# Recognition of competence protein TfoX by a nanobody

Target, competence protein TfoX from Alphaproteobacteria: MSDIIAWIEEALAPVGAVTSRAMMGGRTVYCDGIVFAIVADDELWFKADATSDAIWDEAGCDRFTYQMGEKTGTMNYRRAPGDVHDDPDAMRHWAKIAIAAGARGQLKKAKRR

Starting nanobody, numbered sequentially along the chain: QVQLVESGGGLVQPGGSLRLSCVASGFTSSTYGYIASGWFRQAPGKEREGLSRISSGSGGSTSYSDSVKGRFTISRDNAKNTVYLQMNSLKPEDTAVYYCARLVIDRELDILKDYWGQGTQVTVSS

Predicted starting complex, target first:
């Protein structure tokens, strides 16, 4: 259990119930059952999508990248701005954007039925 | 269709060595973004313990738990889609079922998933 999860829970208490699931080498973070963040390699990444991409781009938040052989891919997660670690208002601001992206993704998954 | 299969476990005397292998199959790049692989173990009556991790990044950054640091080495052979755990200076307290795991991004669902092997028994006994 990392200190960052406890901090997220505290900061997001007015927003919703934060839970997390341990994964290999990291944690997936949920708010009221909606996935919105991951913690990997001691870094926090917020879920993004096409609707929110411009907001993250304007803030200068890098995309999560991964490698398979010589190729580099990206996924729809953004590096959390540094101030979220010290400012609960910043944490709530960016987390709400990520939760909205997670909710849109969850709705898209449900409509496939 | 995706699968991780561990091998290389067995019975060994204290101070001995074993090399575990974890072969991955079915992880197509169109569906999965590879993030990291790791080794875990679980002894009877205990919680599963993370031992080592190797990232997919260039150079394959590695990390180790204090319980195995200096004795165990994780490595990867991308051509064989295989991750290894070299275990040296084995002790009776290393007795456990050893699991490999892979962390991926499911590109369709845009979420992280982990996948686990069935495990291989390692027994260190005099």
């Amino acid at each position: 259990m990392s200190d960052i999860i406890a901090w997220i829970e505290e900061a997001l208490a007015p927003v919703g119930a934060v839970t997390s699931r341990a994964m290999m080498g990291g944690r997936t973070v949920y708010c009221d059952g909606i996935v919105f963040a991951i913690v990997a390699d001691d870094e926090l990444w917020f879920k993004a999508d096409a609707t929110s991409d411009a907001i993250w781009d304007e803030a200068g938040c890098d995309r999560f990248t991964y490698q398979m052989g010589e190729k580099t891919g990206t996924m729809n997660y953004r590096r959390a701005p540094g101030d979220v670690h010290d400012d609960p208002d910043a944490m709530r601001h960016w987390a709400k954007i990520a939760i909205a992206a997670g909710a849109r993704g969850q709705l898209k998954k449900a409509k496939r039925r | 269709q995706v699968q991780l299969v561990e091998s290389g476990g067995g019975l060994v005397q204290p101070g001995g060595s074993l090399r575990l292998s974890c072969v991955a199959s079915g992880f197509t790049s169109s569906t999965y973004g590879y993030i990291a692989s790791g080794w875990f173990r679980q002894a009877p009556g205990k919680e599963r313990e993370g031992l080592s991790r190797i990232s997919s990044g260039s150079g394959g950054s590695t990390s180790y738990s204090d319980s195995v640091k200096g004795r165990f080495t994780i490595s990867r052979d991308n051509a064989k889609n295989t991750v290894y755990l070299q275990m040296n200076s084995l002790k009776p307290e290393d007795t456990a079922v050893y699991y490999c795991a892979r962390l991926v991004i499911d590109r369709e669902l845009d979420i992280l998933k982990d996948y686990w092997g069935q495990g291989t028994q390692v027994t260190v006994s005099s």

Every structure and binding outcome described here was predicted by computation rather than measured.

## 1. S58I

S58I left predicted binding essentially unchanged, and the starting design remained the current lead. Ser58, in the binder's CDR2, only grazed target Gln67, and the larger, hydrophobic isoleucine did no more.

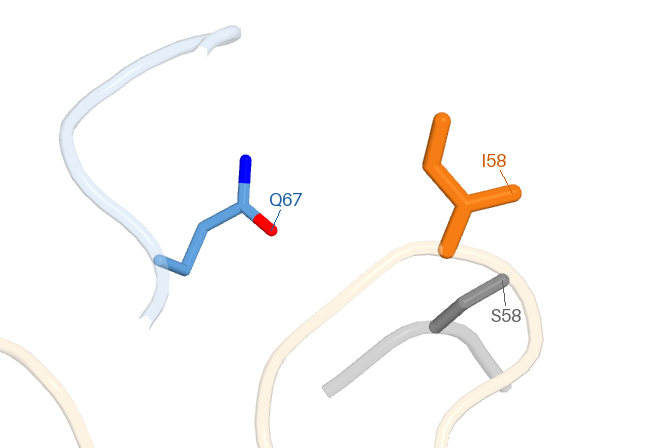
S58I beside target Gln67, with the old side chain gray, the new one orange and target residues blue. The close-ups each come from a single predicted structure, whose polar contacts are dashed; some don't hold up in repeat predictions, and the text doesn't count them.

## 2. S56G/L103S

With S56G/L103S, predicted binding was much stronger, and this design became the current lead. In CDR2, Ser56 had hydrogen-bonded to the backbone of target Gln67, whereas Gly56 paired with it backbone to backbone. In CDR3, Leu103 had rested against target Met23 and Met24, while the smaller serine only brushed these and Gly25.

CDR1 also gained contacts: Ser29 and Tyr34 engaged target Tyr66, and Ile35 met target Gly25. Removing bulk may have let the loops settle more closely, although neither mutation was tested alone.

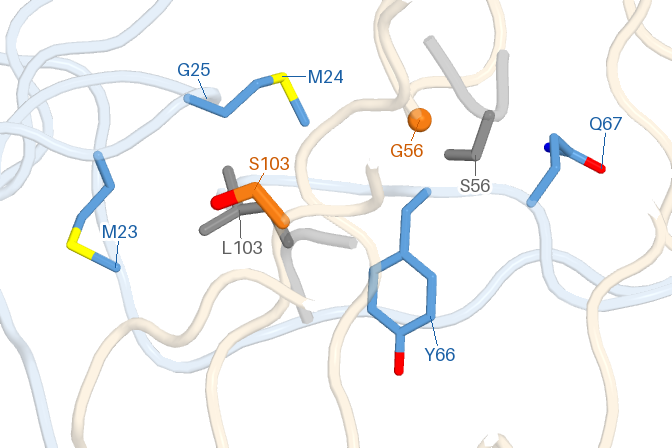
S56G/L103S with target Met23, Met24, Gly25, Tyr66 and Gln67.

## 3. I35L/G59S/L109D

I35L/G59S/L109D improved predicted binding, and all three mutations were carried forward. In CDR1, Leu35 kept the isoleucine's contacts with target Gly25 and Phe64 but exchanged Met75 for Ala40. CDR2 position 59 made no lasting contact in either form.

In CDR3, Asp109 lost the backbone hydrogen bond that leucine had made to target Lys109 and sat loosely near it. Binder Asp110 now packed against target Tyr77 and bonded to it through the backbone, while binder Ile111 reached target Val35. The gain could not be assigned to one mutation.

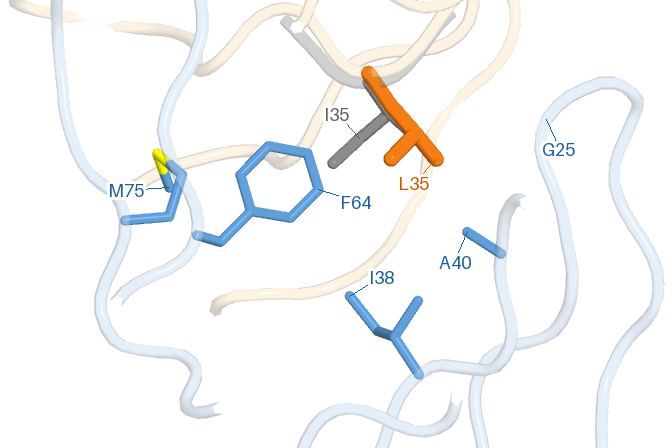
I35L among target Gly25, Ile38, Ala40, Phe64 and Met75.

## 4. S103L/D109L

The double reversion S103L/D109L scored far below the current lead and was discarded. Binder Ser103 had hydrogen-bonded to the backbone of target Gly25; leucine, lacking a hydroxyl, lay against target Met24 instead. Binder Leu109 packed against target Lys109 and made a backbone hydrogen bond to target Lys47. The pose shifted, and binder Ser29 and Tyr34 lost their hold on target Tyr66. Together with design 2, this suggested that a small polar residue at 103 helped to seat CDR1.

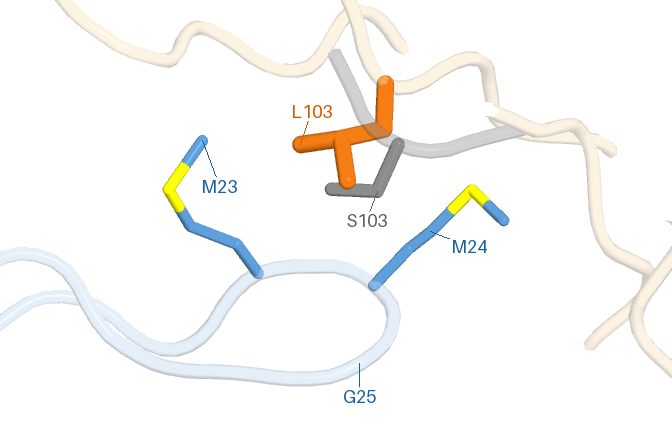
S103L beside target Met23, Met24 and Gly25.

## 5. S61Y/A101E

S61Y/A101E was expected to reduce affinity greatly and was not kept. Ser61 in CDR2 had lightly touched target Asp41, and Ala101 in CDR3 had packed against target Met24. The variant could not be placed reliably, so its contacts offered no explanation. A charge beside the hydrophobic methionine was one plausible cause, and the bulk of the tyrosine another.

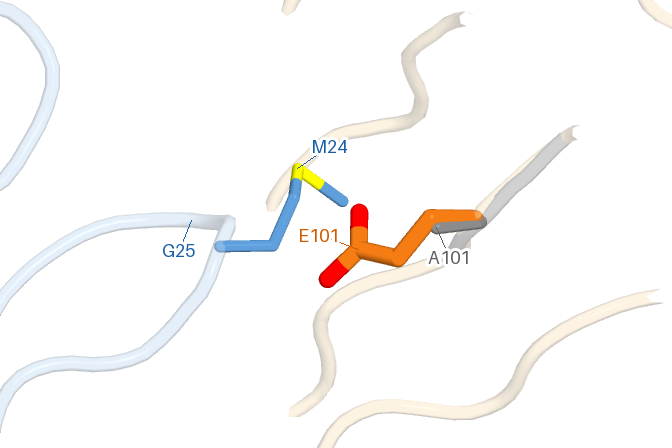
A101E near target Met24 and Gly25, with the variant laid onto the earlier design's pose.

## 6. S29E/G38E/I105P

Predicted binding was much weaker with S29E/G38E/I105P, and the current lead stood. In CDR1, Glu29 gave up the serine's hydrogen bond to target Tyr66 and merely skirted Met68, while Glu38 pressed against target Met24, which glycine had hardly reached. In CDR3, Ile105 had lain against target Ile38, Met75 and Tyr77; proline met Tyr66 and Met75 instead. Both the lost hydrophobic packing and the charge beside methionine could have contributed.

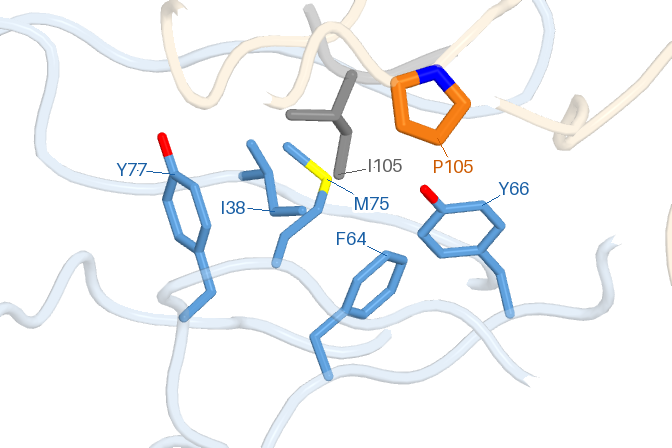
I105P with target Ile38, Phe64, Tyr66, Met75 and Tyr77.

## 7. I105V

I105V alone sharply reduced predicted binding and was rejected. Like proline, binder Val105 contacted target Tyr66 and Met75 but no longer reached Ile38 or Tyr77. CDR1 lost contacts with target Tyr66 and Gly25, and a new salt bridge from binder Asp109 to target Lys109 did not compensate. Valine is only one carbon smaller, so the full reach of isoleucine into this hydrophobic patch appeared to matter.

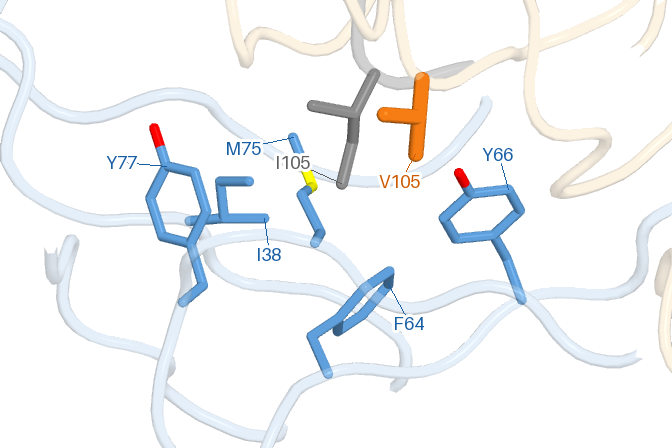
I105V with target Ile38, Phe64, Tyr66, Met75 and Tyr77.

## 8. S37W/E108D/D110N

S37W/E108D/D110N scored far below the current lead and was set aside. Shortening binder Glu108 to aspartate broke its salt bridge with target Arg112. Neutralizing binder Asp110 removed another, with target Lys47, although the asparagine made backbone-mediated hydrogen bonds with target Lys47, Ala48 and Asn76. In CDR1, Trp37 touched target Met24 as faintly as serine had. The lost ion pairs in CDR3 seemed the likeliest cause, but neither was isolated.

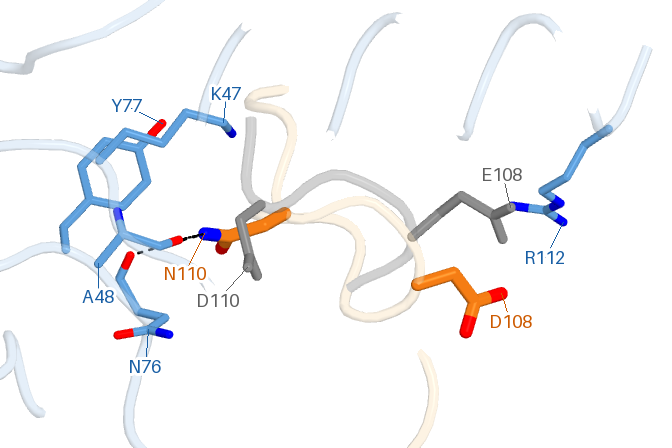
E108D/D110N with target Lys47, Ala48, Asn76, Tyr77 and Arg112, the old binder laid onto the new pose.

## 9. L35V

L35V was expected to enhance affinity, and the design became the current lead. Binder Val35 retained the leucine's packing against target Gly25 and Phe64 and dropped its contact with Ala40. No new contact explained the gain; a compact, beta-branched side chain may simply have fitted this space with less strain.

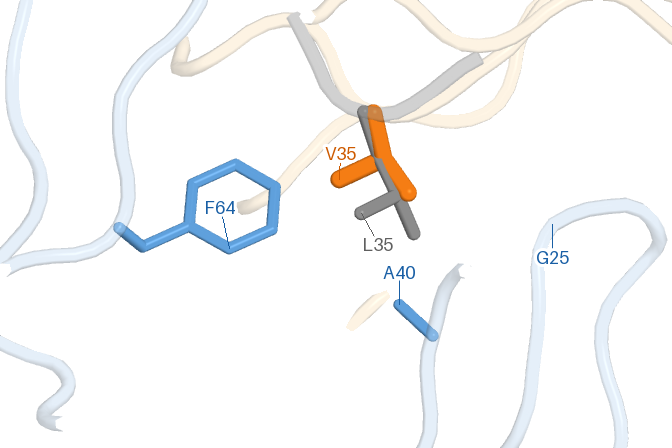
L35V among target Gly25, Ala40 and Phe64.

## 10. D114N

D114N made predicted binding much weaker, so aspartate was retained. Both versions of this CDR3 residue packed against target Met23 and Met24, but only aspartate hydrogen-bonded to the Met24 backbone. Because the two side chains are almost the same size, the result pointed to the carboxylate, a stronger acceptor for a backbone NH than a neutral amide.

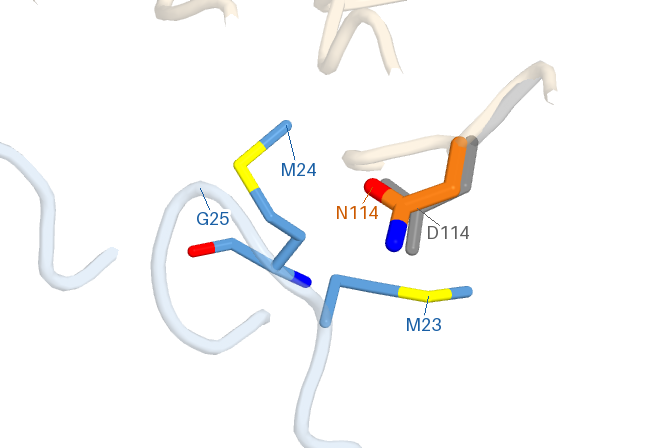
D114N beside target Met23, Met24 and Gly25.

## 11. F27L/A101P

F27L/A101P scored about level with the current lead and was not adopted. In CDR1, leucine at 27 remained as peripheral to target Met68 as phenylalanine had been. Binder Pro101 packed against target Met24, which alanine by now only brushed. Unlike the glutamate of design 5, proline was compact and nonpolar, which may explain why it was tolerated.

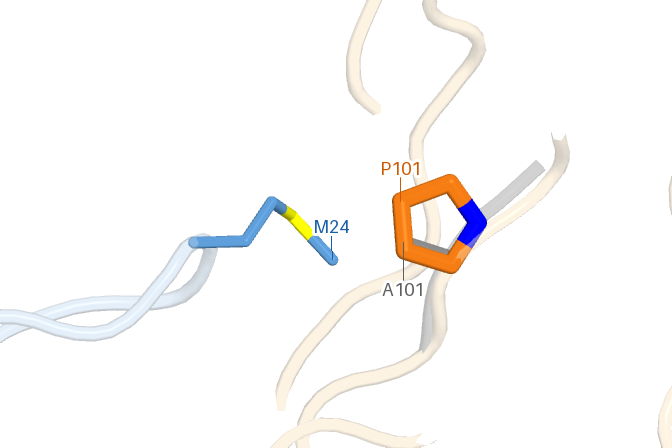
A101P beside target Met24.

## 12. F27P/G38R/L112M

Predicted binding was reduced by F27P/G38R/L112M, and the mutations were dropped. Leu112 in CDR3 had nestled against target Met23, Gly26, Arg27 and Ile38, with a backbone hydrogen bond to Thr28. Methionine gained target Gly25 but lost Arg27 and that bond, and binder Ile111 also left target Thr28. In CDR1, Pro27 and Arg38 made closer contact with target Met68 and Met24, respectively. A poorer fit of the unbranched methionine, or the charge at 38, may have been responsible.

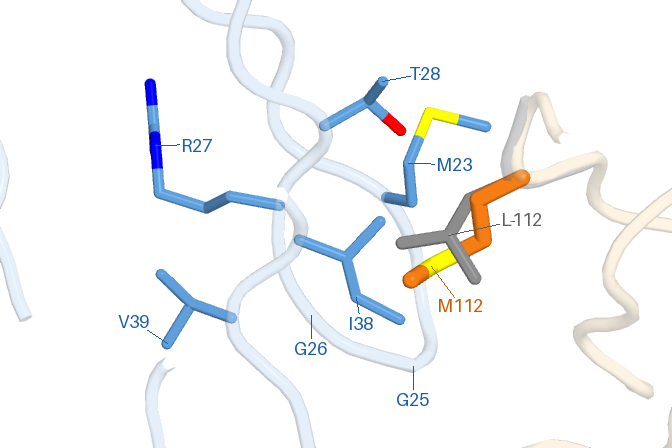
L112M among target Met23, Gly25, Gly26, Arg27, Thr28 and Ile38.

## 13. Y34W/S58A

With Y34W/S58A, predicted binding was about the same, and the current lead was kept. Binder Trp34 lay against target Tyr66 as tyrosine had, suggesting that either aromatic ring would serve. Binder Ala58 loosened the serine's contact with target Gln67, while binder Ser29 picked up target Met68.

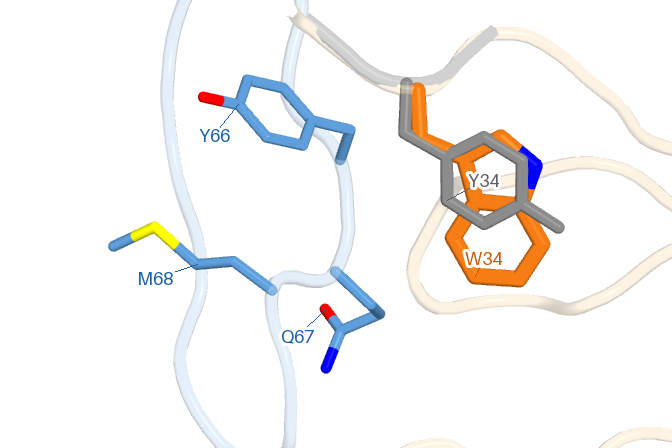
Y34W with target Tyr66, Gln67 and Met68.

## 14. S29R/I111V

S29R/I111V had no clear effect on predicted binding and was not carried forward. Binder Arg29 traded the serine's hydrogen bond to target Tyr66 for packing along Tyr66, Met68 and Lys71. Binder Val111 kept the isoleucine's contact with target Thr28 and added target Val35. The hydrogen bond at 29 thus appeared replaceable, at least when other contacts took its place.

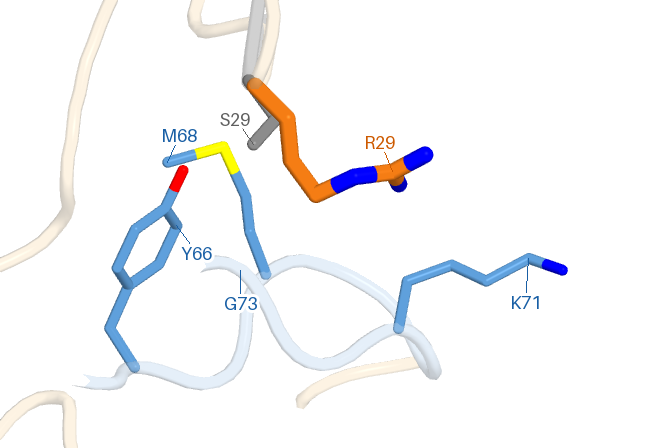
S29R with target Tyr66, Met68, Lys71 and Gly73.

## 15. V35I/G57E

V35I/G57E scored below the current lead and was rejected. Binder Ile35 added target Met75 to the valine's contacts with Gly25 and Phe64. In CDR2, Gly57 had skimmed target Thr65, Tyr66 and Gln67; glutamate packed against target Phe64 but brought its negative charge close to target Asp41. Binder Ser58 also lost its packing against target Gln67. Repulsion was a plausible cause, although the extra bulk at 35 could have contributed.

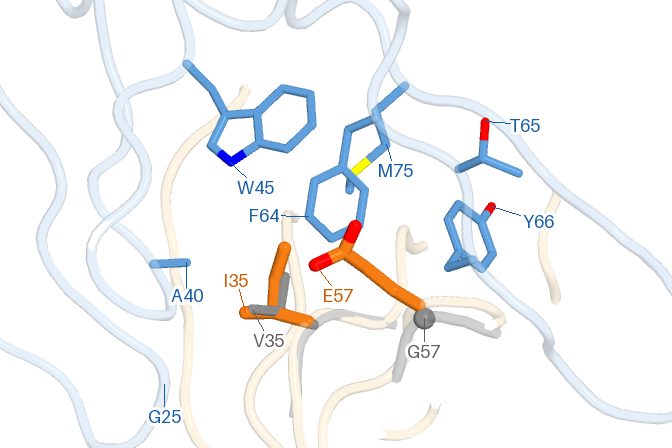
V35I/G57E with target Gly25, Ala40, Phe64, Thr65, Tyr66 and Met75.

## 16. Y34E/L112M

Y34E/L112M weakened predicted binding, leaving the current lead in place. Binder Tyr34 had packed against target Tyr66, whereas glutamate made only glancing contact with it and Phe64. Binder Met112 again lost target Arg27 and the backbone bond to Thr28. This repetition of design 12 strengthened the case for leucine, without separating its effect from the loss of the aromatic ring.

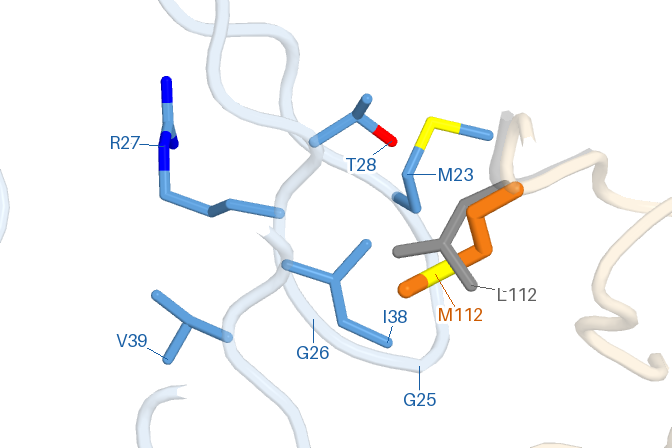
L112M with target Met23, Gly25, Gly26, Arg27, Thr28 and Ile38.

## 17. D109W/D110Q

D109W/D110Q greatly reduced predicted binding and was discarded. Binder Trp109 packed against target Lys109, which aspartate had scarcely contacted. Binder Gln110 kept the backbone bond to target Tyr77 but lost the packing against Tyr77 and Lys47, and the salt bridge to target Lys47 became an ordinary hydrogen bond. As in design 8, a neutral amide seemed a poor substitute for the charge, although other mutations accompanied it both times.

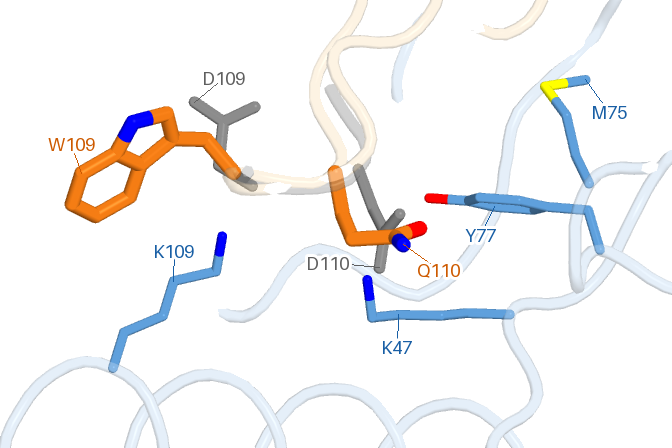
D109W/D110Q with target Lys47, Met75, Tyr77 and Lys109.

## What the predictions favored

Design 9 was the best overall. It carried I35V/S56G/G59S/L103S/L109D, scored far above the starting nanobody and had a confidently predicted interface.

Final sequence: QVQLVESGGGLVQPGGSLRLSCVASGFTSSTYGYVASGWFRQAPGKEREGLSRISGGSSGSTSYSDSVKGRFTISRDNAKNTVYLQMNSLKPEDTAVYYCARSVIDREDDILKDYWGQGTQVTVSS

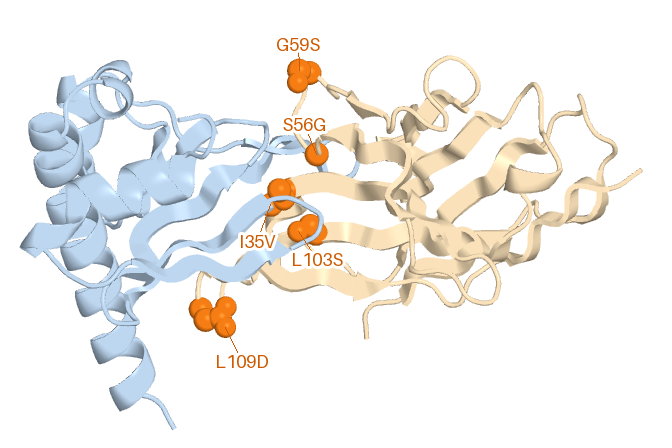
The final complex, with the target pale blue, the binder pale orange and side chains that differ from the start as orange spheres.

CDR3 carried much of the modelled interface. Single mutations gave the clearest evidence, favoring isoleucine at binder position 105 to span target Ile38, Met75 and Tyr77, and aspartate at 114 to bond with the backbone of target Met24. Combined mutations supported binder Glu108 and Asp110 opposite target Arg112 and Lys47, binder Leu112 along target Gly26 to Thr28, and a small hydrogen-bonding serine at 103 beside target Gly25.

In the other binder loops, the predictions favored a compact valine at 35, an aromatic residue at 34 against target Tyr66, and glycine at 56, paired with the backbone of target Gln67. Binder positions 27, 29, 58, 101 and 111 tolerated some change without benefit.

The predictions argued against shortening binder Ile105 or Glu108 and against neutralizing binder Asp110 or Asp114. Less directly, they disfavored leucine at binder position 103, charged residues at 38 or 101 beside target Met24, and an acid at 57 near target Asp41.